Substitutions in a nanobody against a Priestia GNAT family acetyltransferase

Target, a GNAT family acetyltransferase from Priestia: MNIQTFNAVYSIMEAAFPPSERRTREGQLKLLNHEQYSIKTKENENGDIVAFLASWQFPSFSFIEHIAVSSSCRGQGLGKLLIHDHLQSTNKPTILEVEPCCDDTTERRIRFYENLGFHKNDFPYMQPPLQKGEDFIPLDIMSTPSLLNDSEFSTIKEQLFREVYKLQ

Starting nanobody, numbered sequentially along the chain: QVQLQESGGGLVQAGGSLRLSCAASGSLTSDAILGWYRQAPGKLRELVAAILSGGLRFYADSVKGRFTISRDNAKNTVYLQMNSLKAEDTAVYYCNALDLVGGKLPVYWGQGTQVTVSS

Modelled complex:
Amino acid sequence: MNIQTFNAVYSIMEAAFPPSERRTREGQLKLLNHEQYSIKTKENENGDIVAFLASWQFPSFSFIEHIAVSSSCRGQGLGKLLIHDHLQSTNKPTILEVEPCCDDTTERRIRFYENLGFHKNDFPYMQPPLQKGEDFIPLDIMSTPSLLNDSEFSTIKEQLFREVYKLQ
Amino acid sequence: QVQLQESGGGLVQAGGSLRLSCAASGSLTSDAILGWYRQAPGKLRELVAAILSGGLRFYADSVKGRFTISRDNAKNTVYLQMNSLKAEDTAVYYCNALDLVGGKLPVYWGQGTQVTVSS
Repeated sequence: MNIQTFNAVYSIMEAAFPPSERRTREGQLKLLNHEQYSIKTKENENGDIVAFLASWQFPSFSFIEHIAVSSSCRGQGLGKLLIHDHLQSTNKPTILEVEPCCDDTTERRIRFYENLGFHKNDFPYMQPPLQKGEDFIPLDIMSTPSLLNDSEFSTIKEQLFREVYKLQ
Repeated sequence: QVQLQESGGGLVQAGGSLRLSCAASGSLTSDAILGWYRQAPGKLRELVAAILSGGLRFYADSVKGRFTISRDNAKNTVYLQMNSLKAEDTAVYYCNALDLVGGKLPVYWGQGTQVTVSS
């Protein structure tokens, strides 16, 4: 990924996610050298980056860490296309984190992923912070093509904490 | 029920052109995302091109400038014009529809059409 493409992606990331849910620009740029991490982008007809999906590929699962659509292109199904394309590009289960349902916005987001084949798991889960000084956040784990069992969830959580969130 | 039928595949020399067609039978909403995926032997399916109901188009980097997706809503048909074909374009090409109807997300696939590019 060249620096111009990275800058466009990071700009969308900054607009979409609070500091607690993203890395610093330097931390994010360093991650591009990680073998298991990748970012897919979508461009409009003018060549502008209008959406991205950032993911991790682990031996037993893939993890969607960030997905965002530029405000100029929302409401056209572009997020759905990104996720569908990602699911076709792997034969492993796919995992994501979502805010627990507490209002219309969070409910719509959960339904969006359910419509794409994800299932909301009932395991208690706390997302570690990506930047020092931030708190752990209660989130739900969603998985496709099926719900996780206890062993699968425990293994996935340990890998996310170790590799993505850098905890011991 | 929606069925997708591809046509237009075949054998072509490198540098040549093909036009794939995919006709949909049944009811797709006007908001459906139409696309083409391809799969080479031993590989996973990859997105080649997609077109949204509003006309916004997306292409894989490997085909940009060579392939063009278009749709004819009156005929319920999506096309893939493939120019300047290369050996690495050899694959089975699948038509895909992602309907945006509420409730479940219907996903439809065609049976695929073989494209073979000879050097």

All structures and outcomes here are computed, and only experiments could confirm them.

Round 1 makes Lys104→Thr in the nanobody's CDR3. The variant is more likely to bind, by the model, and becomes the running best. Lysine and threonine both only graze target Asn115, so local contacts do not explain the gain. Elsewhere, binder Leu100 comes to rest against target Gly77.

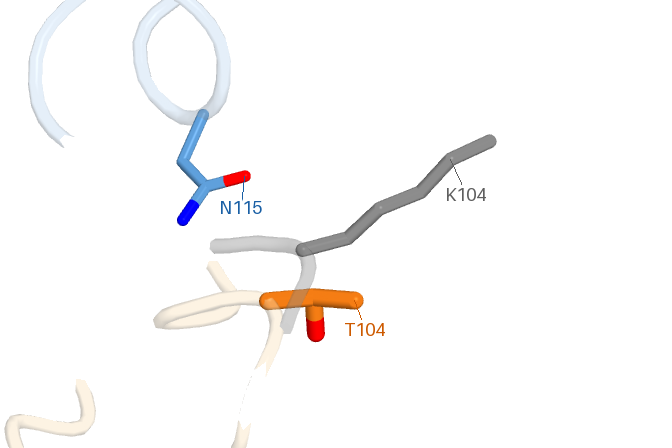
Lys104→Thr beside target Asn115, with the old side chain gray, the new one orange and the target blue. The close-ups each come from a single predicted structure, whose polar contacts are dashed; the text follows the consensus of the predictions, so the two can differ.

Round 2 pairs Phe58→Val in CDR2 with Pro106→Leu in CDR3. The model rates binding more likely, and both are kept. Phe58 lies across target Lys42, Glu43, Val50 and Leu78, whereas the smaller valine retains only Leu78. Position 106 loses a faint contact with target Lys80. Binder Ile33, Tyr37 and Leu44 gain contacts with target Lys80, Asp85 and Asn91 respectively, though others disappear, including a backbone hydrogen bond from binder Asp99. Removing the ring may let the nanobody settle differently, but neither substitution is tested alone.

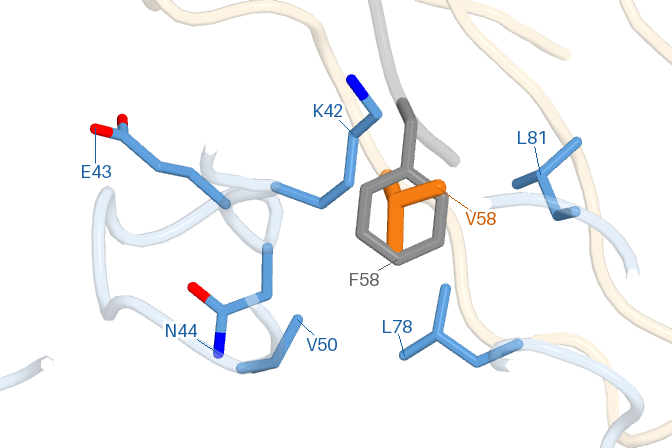
Phe58→Val among target Lys42, Glu43, Val50 and Leu78.

Round 3 combines Ser53→Glu, Leu98→Thr, Leu100→Met and Gly103→Arg. Binding becomes far less likely in the model, so the running best stands. In CDR3, Leu98 sits against target Leu81 and His84, while the shorter threonine only skims His84. Binder Arg103 also puts a positive charge near target Arg111. Lost packing and repulsion are plausible causes, since Glu53 in CDR2 keeps the backbone pairing with target Gln76 and Met100 still meets target Asn115.

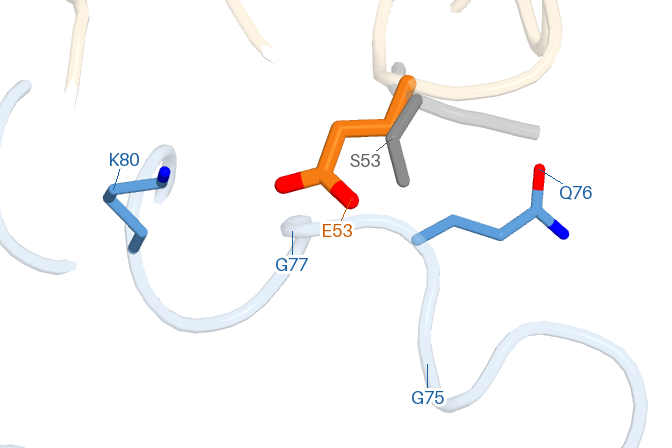
Ser53→Glu near target Gly75, Gln76, Gly77 and Lys80.

Round 4 tries Gly54→Val, Leu56→Met, Arg57→Tyr and Gly103→Ile. By the model, this design is much less likely to bind, and it is dropped. CDR2 positions 54 and 56 still touch the target but lose their backbone hydrogen bonds to its Gln76. Uncharged Tyr57 cannot replace the arginine's salt bridge with target Glu45. These polar losses probably outweigh the backbone hydrogen bond that Ile103 gains to target Asn115.

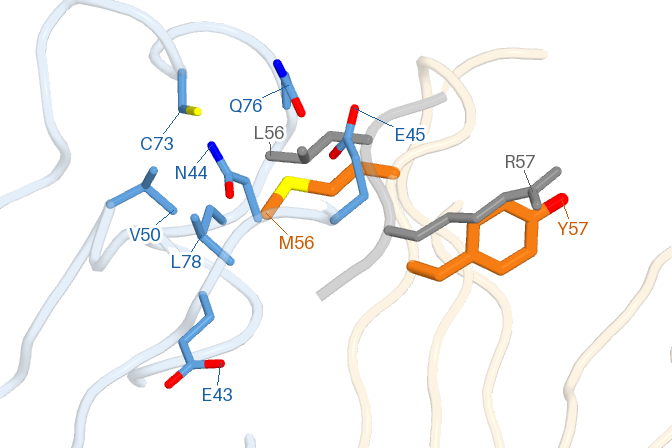
Leu56→Met and Arg57→Tyr with target Glu43, Asn44, Glu45, Gln76 and Leu78.

Round 5 introduces Ser30→Asp, Leu100→Glu, Leu106→Phe and Val107→Ile. The result is predicted to be more likely to bind and becomes the running best. Position 100 trades packing against target Asn115 for a salt bridge with Lys80, on a target helix. Isoleucine, one carbon larger than valine, firms up a marginal contact with His84 on that same helix. Binder positions 30 and 106 have no lasting target contact before or after, which points to Glu100 and Ile107 without isolating either.

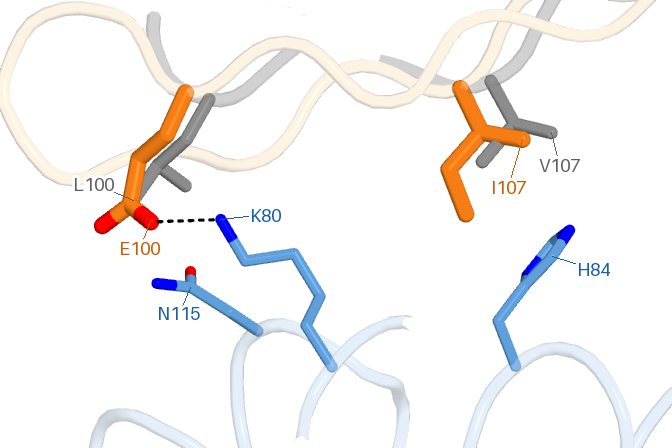
Leu100→Glu and Val107→Ile with target Lys80, His84 and Asn115.

Round 6 makes Gly55→Tyr, Asn96→Lys, Leu98→Tyr and Glu100→Val. The model finds binding far less likely, and none is kept. Beforehand, Gly55 and Asn96 just brush target Gln76 and His84 respectively, Leu98 rests against target Lys80 and His84, and Glu100 pairs with that lysine. Valine cannot form a salt bridge, but the variant cannot be placed reliably, so its contacts are unknown.

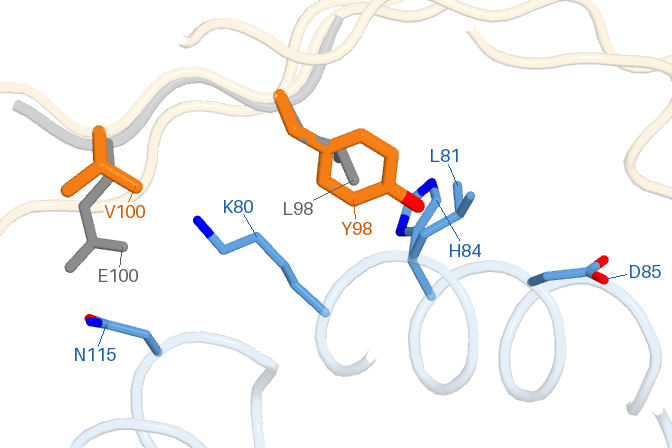
Leu98→Tyr and Glu100→Val laid onto the earlier design's pose, near target Lys80, Leu81 and His84.

Round 7 takes Asp30→Ser with Glu100→Phe. This variant is less likely to bind, by the model, and is set aside. The salt bridge gives way to a ring that only glances off target Lys80 and Asn115. Position 30, in CDR1, has no stable contact either way, making the lost charge pair the likelier cause.

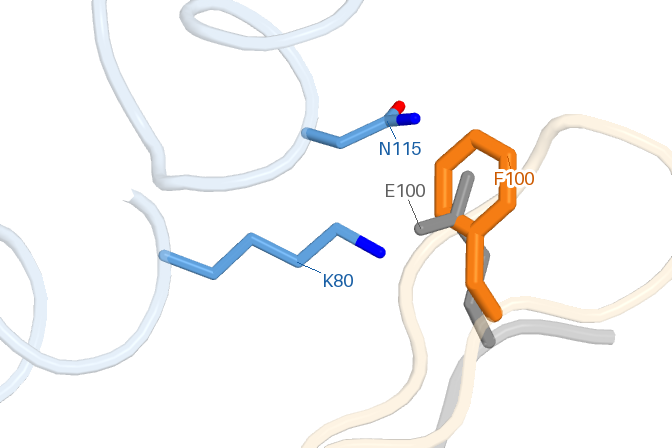
Glu100→Phe beside target Lys80 and Asn115.

Round 8 couples Asp30→Ser with Glu100→Tyr. The predicted likelihood of binding again falls below that of the running best, which stays. Tyrosine makes a hydrogen bond to target Asn115, apparently too little to replace the salt bridge with target Lys80. With either aromatic residue, binder Leu56 also loses contact with target Leu78.

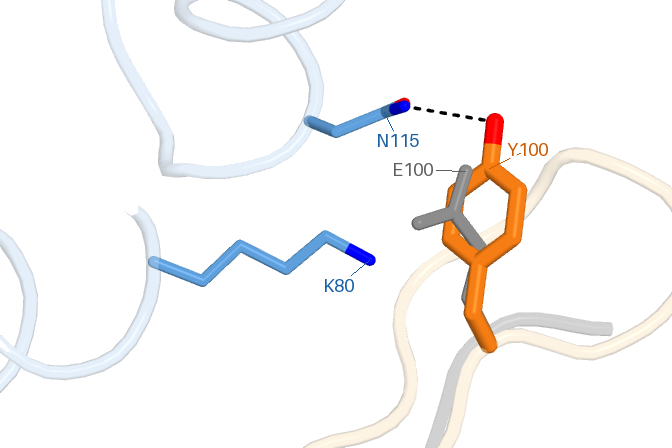
Glu100→Tyr beside target Lys80 and Asn115.

Round 9 brings Leu52→Val, Ser53→Asp, Leu98→Tyr and Leu105→Tyr. Modelled binding is far less likely, and the set is discarded. Leu52 spans target Gln76, Gly77, Leu78 and Leu81, but valine reaches only Gln76 and Leu78. Asp53 keeps the backbone pairing with target Gln76 but loses serine's additional hydrogen bond, and binder Leu56 loses its bond there too. Both tyrosines preserve the leucines' contacts, so the visible damage lies in CDR2.

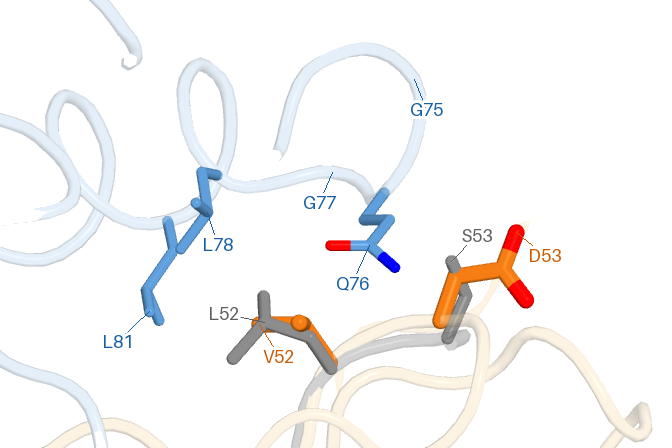
Leu52→Val and Ser53→Asp with target Gln76, Gly77, Leu78 and Leu81.

Round 10 tests Leu98→Thr and Leu105→Lys. Together they leave the nanobody much less likely to bind, by the model, and neither is carried forward. Thr98 loses target His84 and scarcely reaches target Lys80. Leu105 nestles against target Lys80, Asn115 and Leu116, whereas lysine merely brushes the latter pair. This patch seems to suit nonpolar side chains, which can lie along the hydrocarbon stem of target Lys80.

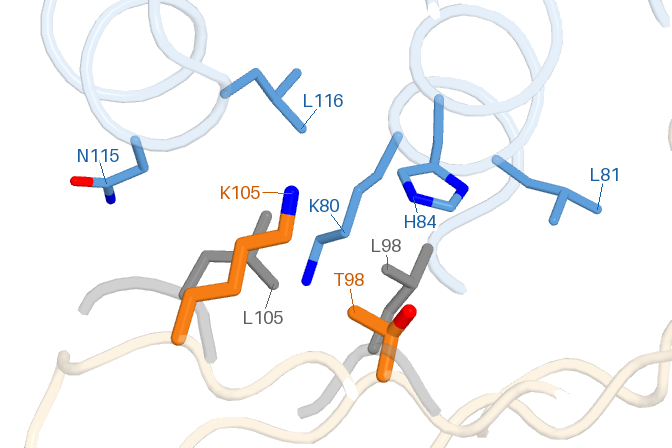
Leu105→Lys and Leu98→Thr with target Lys80, His84, Asn115 and Leu116.

Round 11 combines Leu52→Tyr, Gly55→Tyr, Leu56→Thr and Leu98→Tyr. The model judges the variant far less likely to bind, and the running best is unchanged. The replaced leucines engage a broad stretch of the target, including Asn44, Gln76, Leu78 and His84. The added rings may crowd this surface, but no dependable structure of the complex emerges to show it.

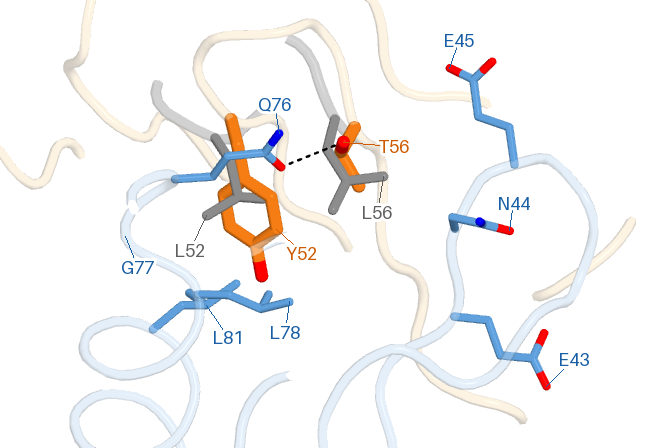
Leu52→Tyr and Leu56→Thr near target Asn44, Gln76, Leu78 and Leu81.

Round 12 makes Ala50→Phe, Leu52→Glu, Gly54→Leu and Leu105→Ser. Binding is predicted to be much less likely, and all are dropped. Here too the variant's placement is uncertain. In the running best, Ala50 and Leu52 both meet target Leu81, where extra bulk or a buried charge could be costly. The backbone hydrogen bond from binder Gly54 and the packing of binder Leu105 may also suffer.

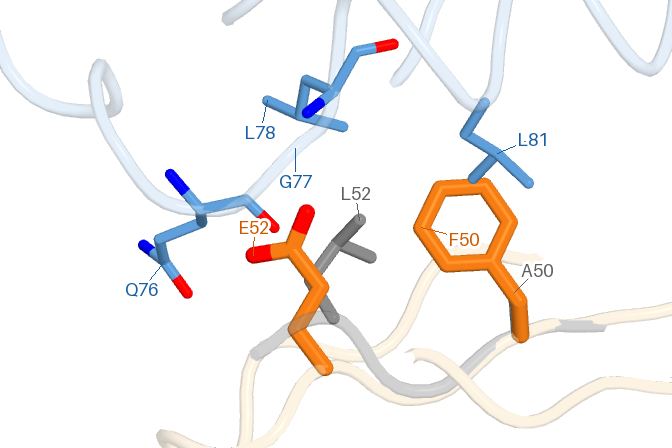
Leu52→Glu and Ala50→Phe laid onto the earlier design's pose, near target Gln76, Gly77, Leu78 and Leu81.

Round 13 tries Gly103→Gln alone. By the model, it is about as likely to bind as the running best, which is retained. The backbone hydrogen bond to target Asn115 persists, and another forms to target Arg111 without evident benefit. The position appears to tolerate a neutral side chain.

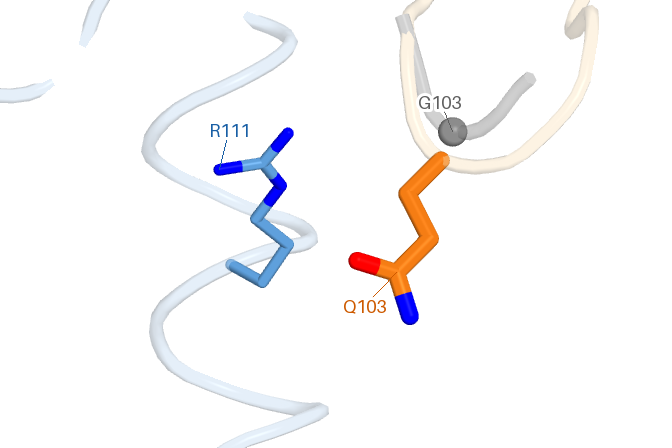
Gly103→Gln beside target Arg111.

Round 14 pairs Ser53→Arg with Thr104→Ser. The modelled chance of binding is essentially unchanged, and the pair is not adopted. Arg53 keeps the backbone pairing and packing with target Gln76, while position 104 still only grazes target Asn115. The additional hydrogen bond from binder Ser53 disappears, as does the one from binder Leu56, so those losses alone probably do not explain round 9.

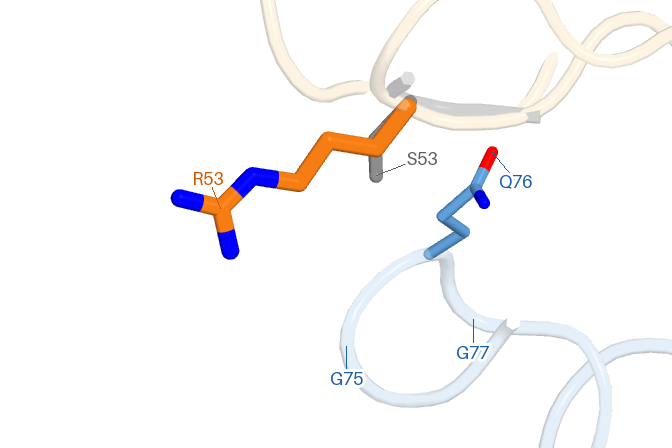
Ser53→Arg near target Gly75, Gln76 and Gly77.

Round 15 introduces Leu98→Tyr and Ile107→Trp. This design is far less likely to bind, by the model, and is not kept. Trp107 maintains contact with target His84, but Tyr98 loses it and holds only target Lys80. In CDR2, Leu52 loses target Gly77, and Leu56 loses target Asn44 and Leu78. Since Tyr98 does reach His84 in round 9, the two large rings may be competing for space and shifting the nanobody.

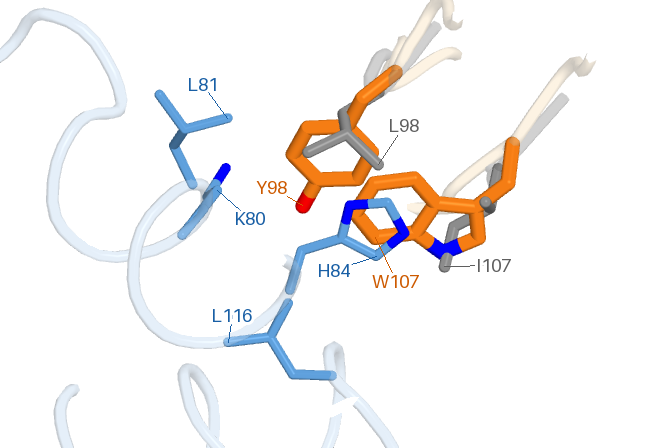
Leu98→Tyr and Ile107→Trp with target Lys80, Leu81, His84 and Leu116.

The overall best is the round 5 design, carrying Ser30→Asp, Phe58→Val, Leu100→Glu, Lys104→Thr, Pro106→Phe and Val107→Ile. The model places it confidently and rates it far more likely to bind than the start.

Final sequence: QVQLQESGGGLVQAGGSLRLSCAASGSLTDDAILGWYRQAPGKLRELVAAILSGGLRVYADSVKGRFTISRDNAKNTVYLQMNSLKAEDTAVYYCNALDEVGGTLFIYWGQGTQVTVSS

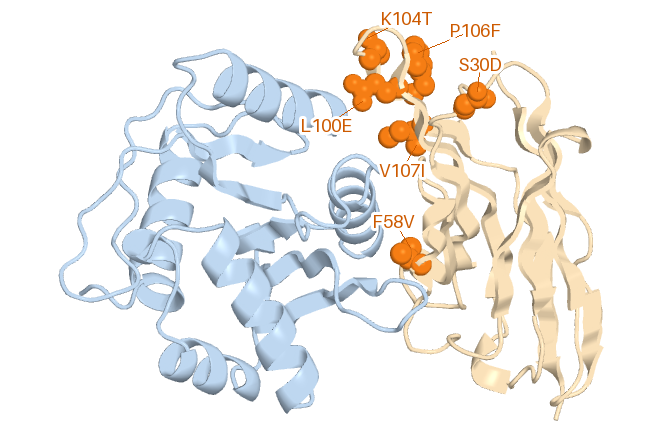
The whole final complex, with the target pale blue, the binder pale orange and side chains that differ from the start as orange spheres.

The predictions favor a binder that covers the target helix around Lys80, Leu81 and His84 with moderately sized aliphatic side chains: leucine at binder positions 52, 98 and 105, and isoleucine at 107. They also favor complementary charges, with binder Glu100, Arg57 and Lys64 facing target Lys80, Glu45 and Glu43 respectively. The CDR2 backbone holds target Gln76, while framework Tyr37, Leu44, Leu47 and Trp109, never varied, cover the region from target Leu81 to Thr90. Binder positions 53, 103 and 104 allow some variety, and 58 does not need a ring.

The disfavored designs shorten those leucines or make them polar, add several bulky residues at once, remove the charge at binder position 57 or 100, or put a positive charge beside target Arg111. Most of these substitutions come in groups, so the preferences at individual positions remain inferences.